# Tuning a nanobody against an FeS cluster biogenesis protein

The target is an FeS cluster biogenesis domain-containing protein from unclassified Elusimicrobiota.

Target sequence: MEIKDAAVAKLKEILAEEKKGSCLRIFMQGGCCGATVAMDIAGKPEKEDIEIAKDGLKVYVHKDAAAQLVTATLDCDKAGGIIIKGMPKDGGCGCH

Starting nanobody, numbered sequentially along the chain: QVQLVESGGGSVQAGGSLRLSCAASGSTLSNYAIGWFRQAPGKEREGVAALLTGVGSTYYANSVKGRFTVSLDNAKNTVYLQMNSLKPEDTALYYCAARYRLGPLTLNEKRYRYWGQGTQVTVSA

Structure prediction before any mutation:
Amino acid sequence: MEIKDAAVAKLKEILAEEKKGSCLRIFMQGGCCGATVAMDIAGKPEKEDIEIAKDGLKVYVHKDAAAQLVTATLDCDKAGGIIIKGMPKDGGCGCH
Amino acid sequence: QVQLVESGGGSVQAGGSLRLSCAASGSTLSNYAIGWFRQAPGKEREGVAALLTGVGSTYYANSVKGRFTVSLDNAKNTVYLQMNSLKPEDTALYYCAARYRLGPLTLNEKRYRYWGQGTQVTVSA
């Protein structure tokens, strides 16, 4: 997974507002359309997480999500939101 | 860390309007998506509306579409919920909540990390 410089800068800003030891986790989450990739801030990584590091930022990816993220890019949209690009296209399920 | 305080609740007759405010402190809202939730007595809490700061994307529950509008005032670091054409079934304790702008906009309350204490809205027939 590639991490763009804009995403590194924004994620460092977000994590600076959290408790020491907090990190970004990327994982599989069940939903109405089956398991999908999700992101959240966690107090610590999980045992089965894989660490991806760039420019002093550490991102943790659960092993179950890692295969889907090989070609993915973690980027920042125009509004400063963190997004994942380059995953297999989803079917457009409109869950809340 | 962001702290949220709701205000603007009260009692109104059916057909009336109220504007709720969600004032943020401790951080700017630029890093957050904001959601409004409500809980009527004896019911589970439900999502009402959400706002993705920046581009201003919004999402509304079907029960409030066309009646409620969420908006942001960056200068005041405050999100508003304008509630028009109020019905007795809109009676509830209304909460604002914040989550980091990580992934798509959602009304799933489990995705929201920071919560206000709520403001009561009562709509009489």

All structures and changes in binding described here are computed predictions, not measurements.

## The CDR loops and the target's strands and helix

What does R101E do in the binder's CDR3?

Prediction: The variant scores below the starting design, which remains the reference, meaning the best design so far. Binder Arg101 forms a salt bridge with target Asp77, hydrogen-bonds to the backbone of Ala79 and lies against Ala79, Gly80 and Gly81, while its own backbone pairs with target Ile82. With glutamate, no reliable pose emerges. Putting a negative charge beside target Asp77 probably turns attraction into repulsion.

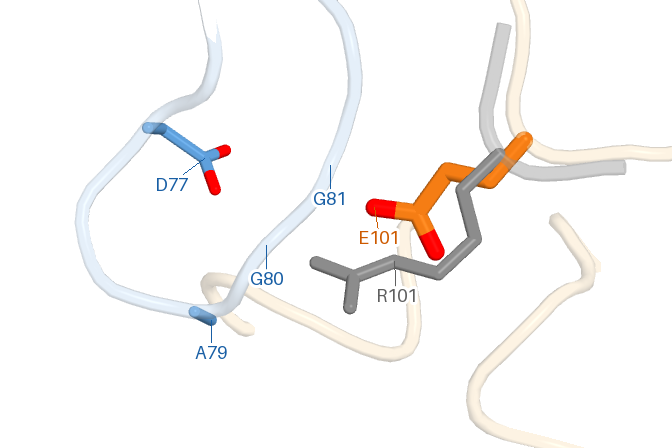
R101E near target Asp77, Ala79, Gly80 and Gly81, with the old side chain gray, the new one orange and target residues blue. The close-ups each come from a single predicted structure, whose polar contacts are dashed; only those that persist from model to model count as bonds in the text.

How does N31Y in CDR1 fare alongside G103T and T106S in CDR3?

Prediction: The combination comes out behind. In the reference, binder Asn31 hydrogen-bonds to target Lys10 and rests on Ile14 in the helix. Binder Gly103 pairs backbone to backbone with target Ile82, and binder Thr106 has no lasting contact. The variant cannot be placed with confidence, and no single mutation can be blamed.

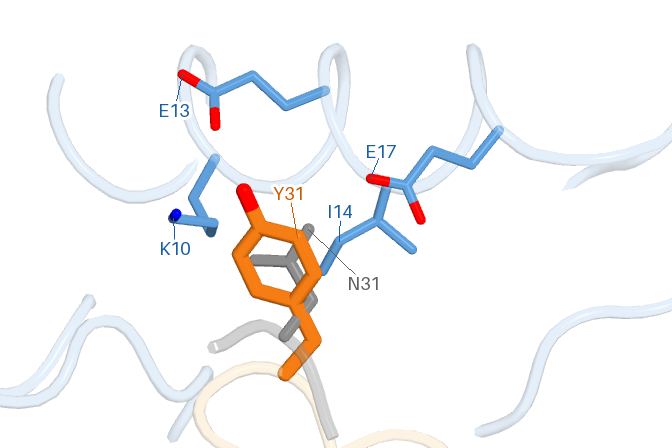
N31Y beside target Lys10, Glu13, Ile14 and Glu17.

What if CDR3 takes R101F, G103M and R113H together?

Prediction: This variant scores below the reference, and its pose is uncertain. Binder Arg113 normally forms a salt bridge with target Asp40 and both touches Ile41 and bonds to its backbone. Removing it along with Arg101 plausibly leaves the target's aspartates short of partners, though the bulk of methionine may also matter.

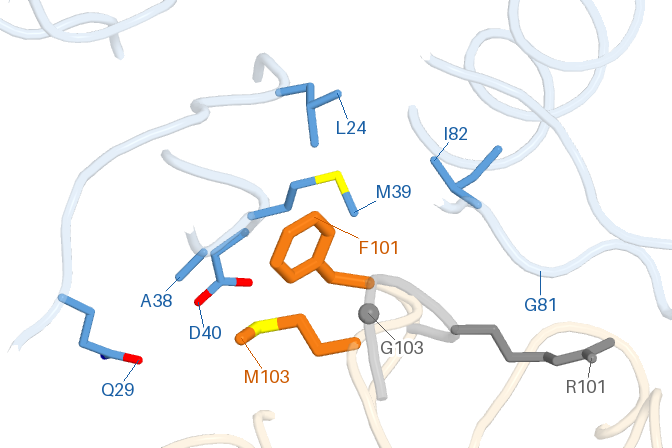
R101F and G103M, laid onto the reference pose, near target Met39, Asp40, Gly81 and Ile82.

Does N31K alone make a difference in CDR1?

Prediction: It comes out about level and is not kept. Lysine trades the asparagine's contacts with target Lys10 and Ile14 for packing and a salt bridge with Glu17. Meanwhile, binder Tyr32 loses its hydrogen bond to that same glutamate, so the gains and losses appear to cancel.

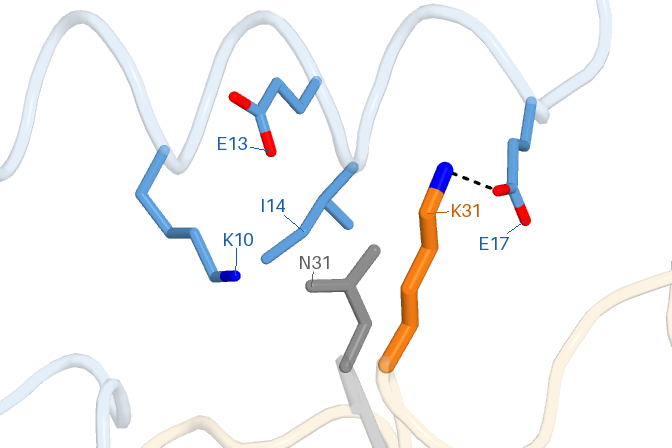
N31K beside target Lys10, Glu13, Ile14 and Glu17.

What comes of S27R, T53Q and R101L, one in each CDR?

Prediction: The variant falls behind, with no dependable pose. In the reference, binder Ser27 hydrogen-bonds to target Glu17, and binder Thr53 only grazes target Ala79. Leucine cannot reproduce the salt bridge of binder Arg101, a likely cost, but the other mutations may contribute.

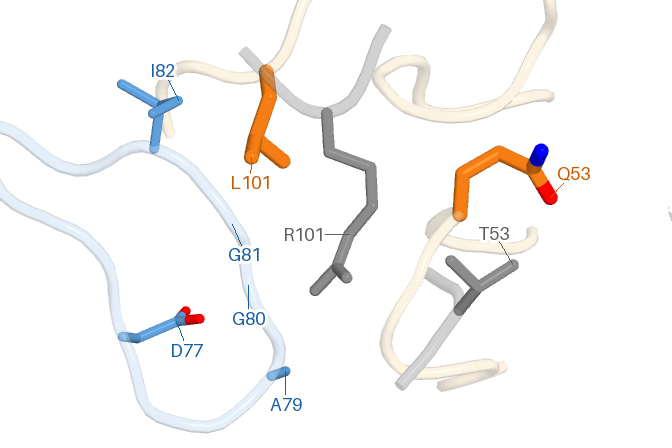
R101L and T53Q near target Asp77, Ala79 and Ile82.

How does G54F in CDR2 combine with Y100R and G103T in CDR3?

Prediction: Together they score below the reference. Binder Gly54 sits just within reach of target Ala79, while binder Tyr100 lies against target Ile14, Glu18 and Ile41 and hydrogen-bonds to Glu18. Replacing the glycines could crowd or stiffen the loops, but without a trustworthy pose the cause stays open.

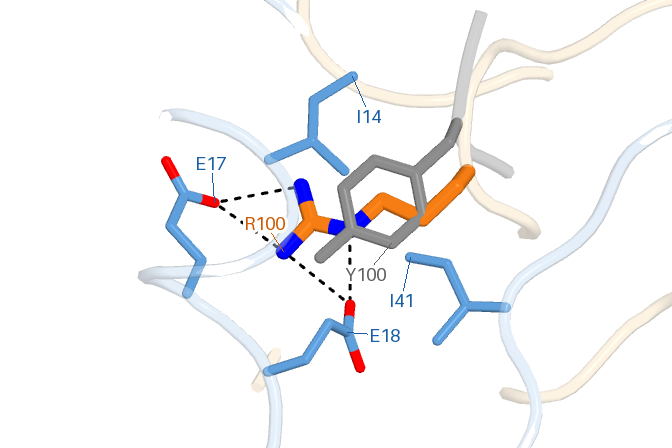
Y100R among target Ile14, Glu17, Glu18 and Ile41.

## CDR3 around target Glu18 and the hydrophobic patch

What happens with Y114R, at the end of CDR3?

Prediction: The variant comes out ahead and becomes the reference. The tyrosine's hydrogen bond to target Glu18 disappears, and the arginine finds no stable partner. Elsewhere, binder Arg111 gains a salt bridge with target Asp40, and binder Val55 loses contact with target Ala79. The benefit may be indirect, since the contacts at position 114 do not explain it.

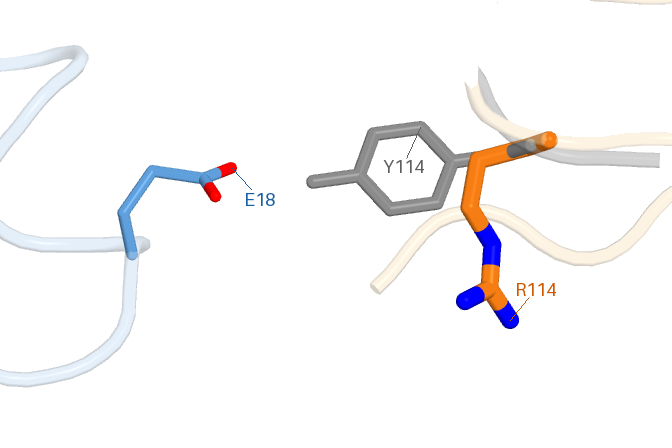
Y114R beside target Glu18.

Where do Y59R in CDR2 and R99V and L102V in CDR3 leave the design?

Prediction: They leave it far below the reference, without a convincing pose. Binder Leu102 nestles among target Leu24, Met39, Asp40, Ile41 and Ile82, a mostly hydrophobic patch that the shorter valine may fill poorly. Binder Tyr59, resting on target His96, and binder Arg99, brushing target Met39, change too, so the loss cannot be assigned to one position.

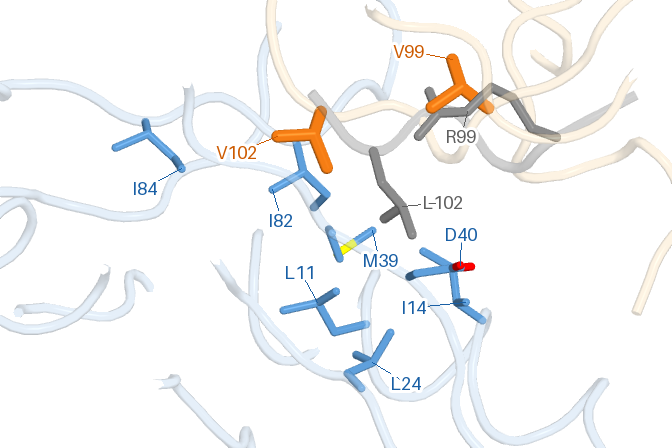
L102V and R99V near target Leu24, Met39, Asp40 and Ile82.

What does Y100R do on its own?

Prediction: It scores above the reference and is carried forward with Y114R. The arginine keeps the tyrosine's contact with target Ile14, gives up Ile41 and forms salt bridges with Glu17 and Glu18. Its long carbon stem and charged tip seem to suit a helix end that is both greasy and acidic. The same mutation was part of an earlier losing combination, which shows how little a group reveals about each member.

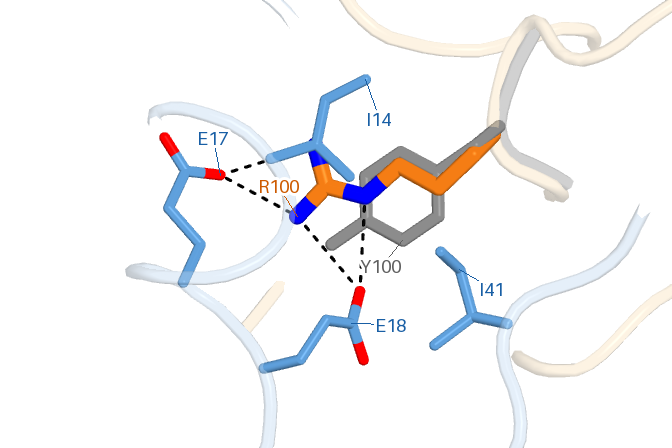
Y100R with target Ile14, Glu17, Glu18 and Ile41.

## The target strands around Gln29 and Ile82

Does lengthening a CDR3 amide with N108Q matter?

Prediction: The variant scores about the same, and the reference stands. Asparagine hardly reaches target Gln29, whereas glutamine hydrogen-bonds to it. Such a bond may add little because both amides could otherwise bond to water.

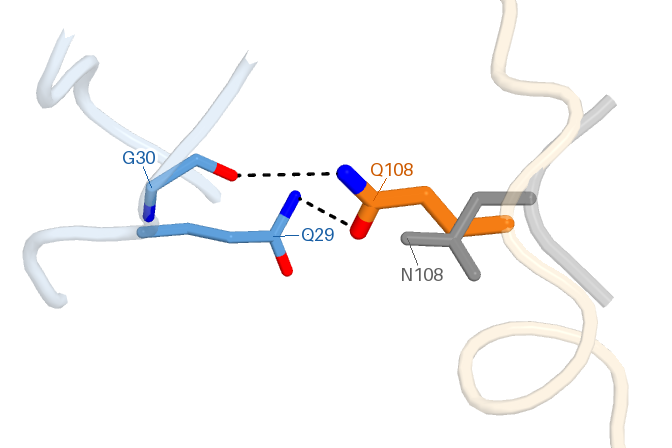
N108Q beside target Gln29 and Gly30.

What follows from Y32S in CDR1 with R99P and G103S in CDR3?

Prediction: This set comes out behind, and the binder adopts a different pose. Binder Tyr32 had lightly touched target Glu17, and binder Arg99 had skimmed target Met39 and Asp40. Neither replacement holds a contact. Binder position 103 loses its backbone bond to target Ile82 and merely grazes Met39 and Asp40. Proline may reshape the loop, although it is not tested alone.

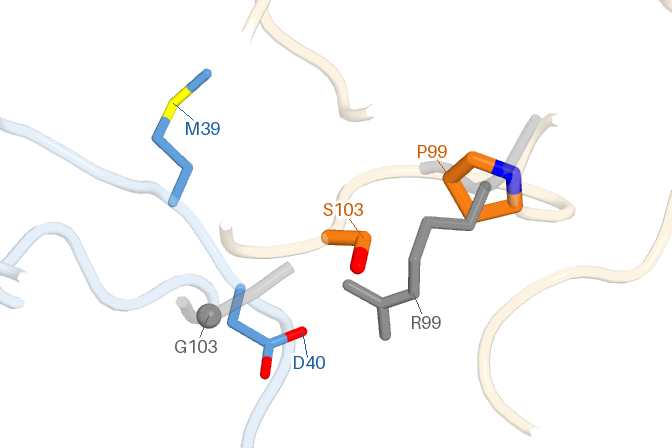
G103S and R99P near target Met39 and Asp40, with the old binder laid onto the new pose.

And what of G103S by itself?

Prediction: It is roughly even with the reference and is not adopted. Serine preserves the backbone bond to target Ile82 and adds packing against Ile83, while binder Asn108 gains a hydrogen bond to target Gln29. The added contacts bring no clear predicted benefit, but they suggest that serine alone does not explain the previous change of pose.

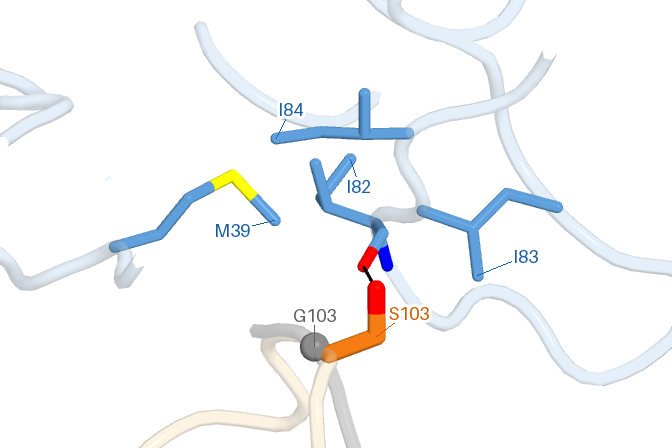
G103S beside target Met39, Ile82, Ile83 and Ile84.

How does the design respond to L52D in CDR2, G103S and the reversion R114Y?

Prediction: It comes out far ahead, and all three mutations enter the reference. Binder Ser103 again pairs with target Ile82 and leans on Ile83, and binder Tyr114 recovers the hydrogen bond to target Glu18 that arginine lacked. Binder Arg100 now also touches target Ile41, and binder Asn108 bonds to target Gln29.

Binder Leu52 had no persistent contact, and the aspartate replacing it sits near target Asp77, where like charges would normally repel. The contacts therefore do not fully explain so large a gain. Since G103S alone was neutral and Y114R helped earlier, L52D or an interplay among the mutations may be responsible.

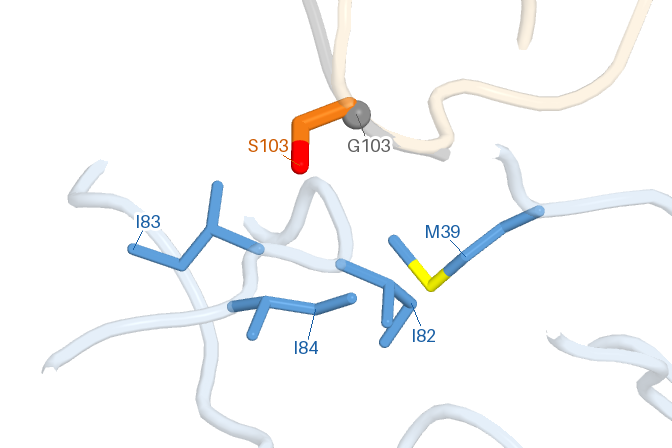
G103S with target Met39, Ile82, Ile83 and Ile84.

## The CDR3 flanks and target Met39 and Asp40

What is the effect of trimming a CDR3 side chain with L107A?

Prediction: The result is about level, so leucine stays. Neither residue makes a sustained contact with the target. Binder Arg101 loses its packing against target Ala79, apparently at little cost.

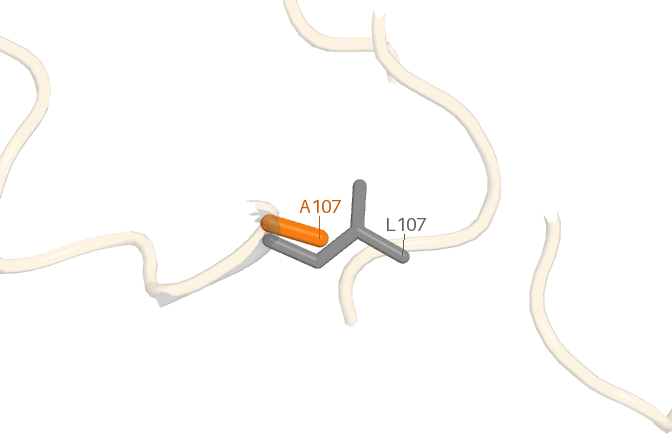
L107A, with no target residue close enough to be drawn.

How does R99H fare near the start of CDR3?

Prediction: It scores far below the reference. Binder Arg99 by now hydrogen-bonds to the backbone of target Met39, and with histidine the complex has no reliable pose. Histidine is shorter and mostly uncharged, so it probably lacks the reach for this bond and the charge to complement nearby target Asp40.

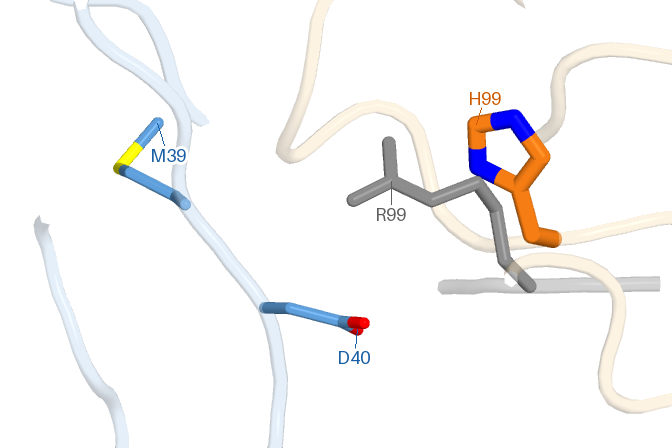
R99H beside target Met39 and Asp40.

What about R99F at the same position?

Prediction: This variant also comes out far behind and cannot be confidently placed. Phenylalanine offers bulk, but its side chain cannot hydrogen-bond to the backbone of target Met39. Both replacements point to a need for arginine's length, charge or hydrogen-bonding tip.

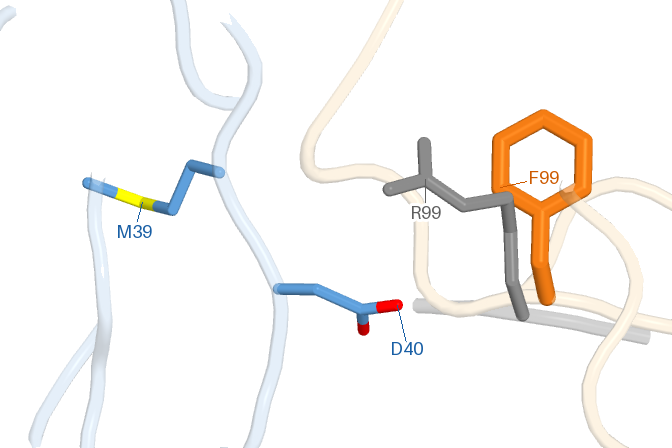
R99F beside target Met39 and Asp40.

What does R111S do further along CDR3?

Prediction: It scores on a par with the reference and is not retained. Binder Arg111 lies against target Phe27, hydrogen-bonds to Gln29 and forms a salt bridge with Asp40, whereas serine only hydrogen-bonds to Asp40. Binder Asn108 also loses its bond to target Gln29. Other arginines seem to compensate: binder Arg99 gains a salt bridge with target Asp40, and binder Arg113 bonds to target Ser22 and touches Ile41.

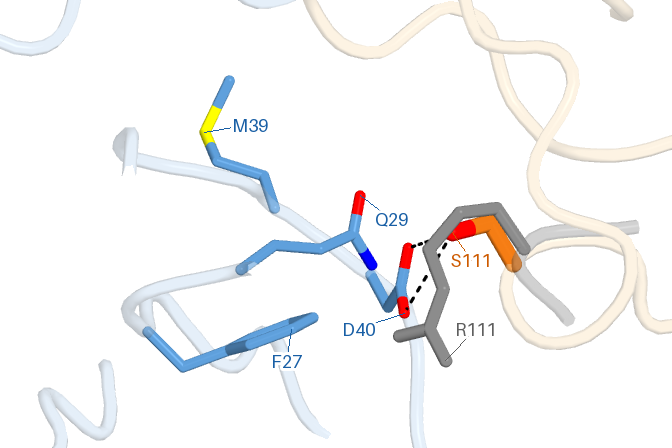
R111S near target Phe27, Gln29, Met39 and Asp40.

## The whole interface

The best design carries L52D, Y100R and G103S, with Tyr114 restored, and comes out far ahead of the starting nanobody in the prediction. Its interface is modelled with confidence.

Final sequence: QVQLVESGGGSVQAGGSLRLSCAASGSTLSNYAIGWFRQAPGKEREGVAALDTGVGSTYYANSVKGRFTVSLDNAKNTVYLQMNSLKPEDTALYYCAARRRLSPLTLNEKRYRYWGQGTQVTVSA

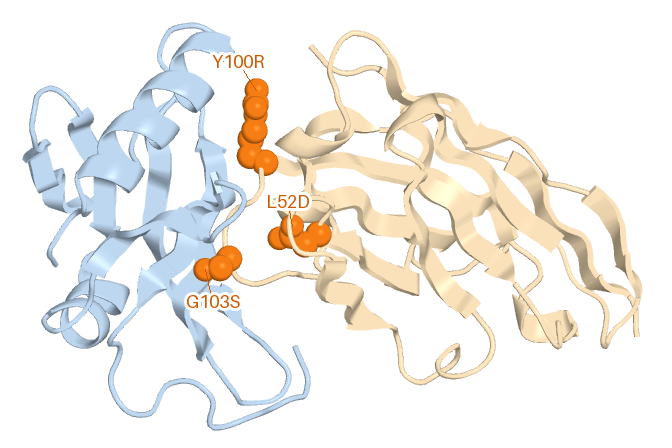
The final complex, with the target pale blue, the binder pale orange and the side chains that differ from the start as orange spheres.

The predictions favor a CDR3 that surrounds a hydrophobic center with arginines. The clearest evidence, from single mutations, supports binder Arg99 at the backbone of target Met39, binder Arg100 at target Glu17 and Glu18, and binder Arg101 at target Asp77. Binder Leu102 fills the hydrophobic patch and binder Arg113 pairs with target Asp40, though neither is changed alone. The backbones of binder positions 101 and 103 hold target Ile82, and a small residue, glycine or serine, suits position 103.

The best predicted combination also has aspartate at binder position 52 and tyrosine at 114, whose separate contributions there remain unresolved. Binder positions 31, 107, 108 and 111 tolerate the single mutations tried. The predictions argue against an acid at binder position 101 and a ring in place of Arg99. Less certainly, since these come only in combinations, they disfavor shortening Leu102 or placing threonine or methionine at 103.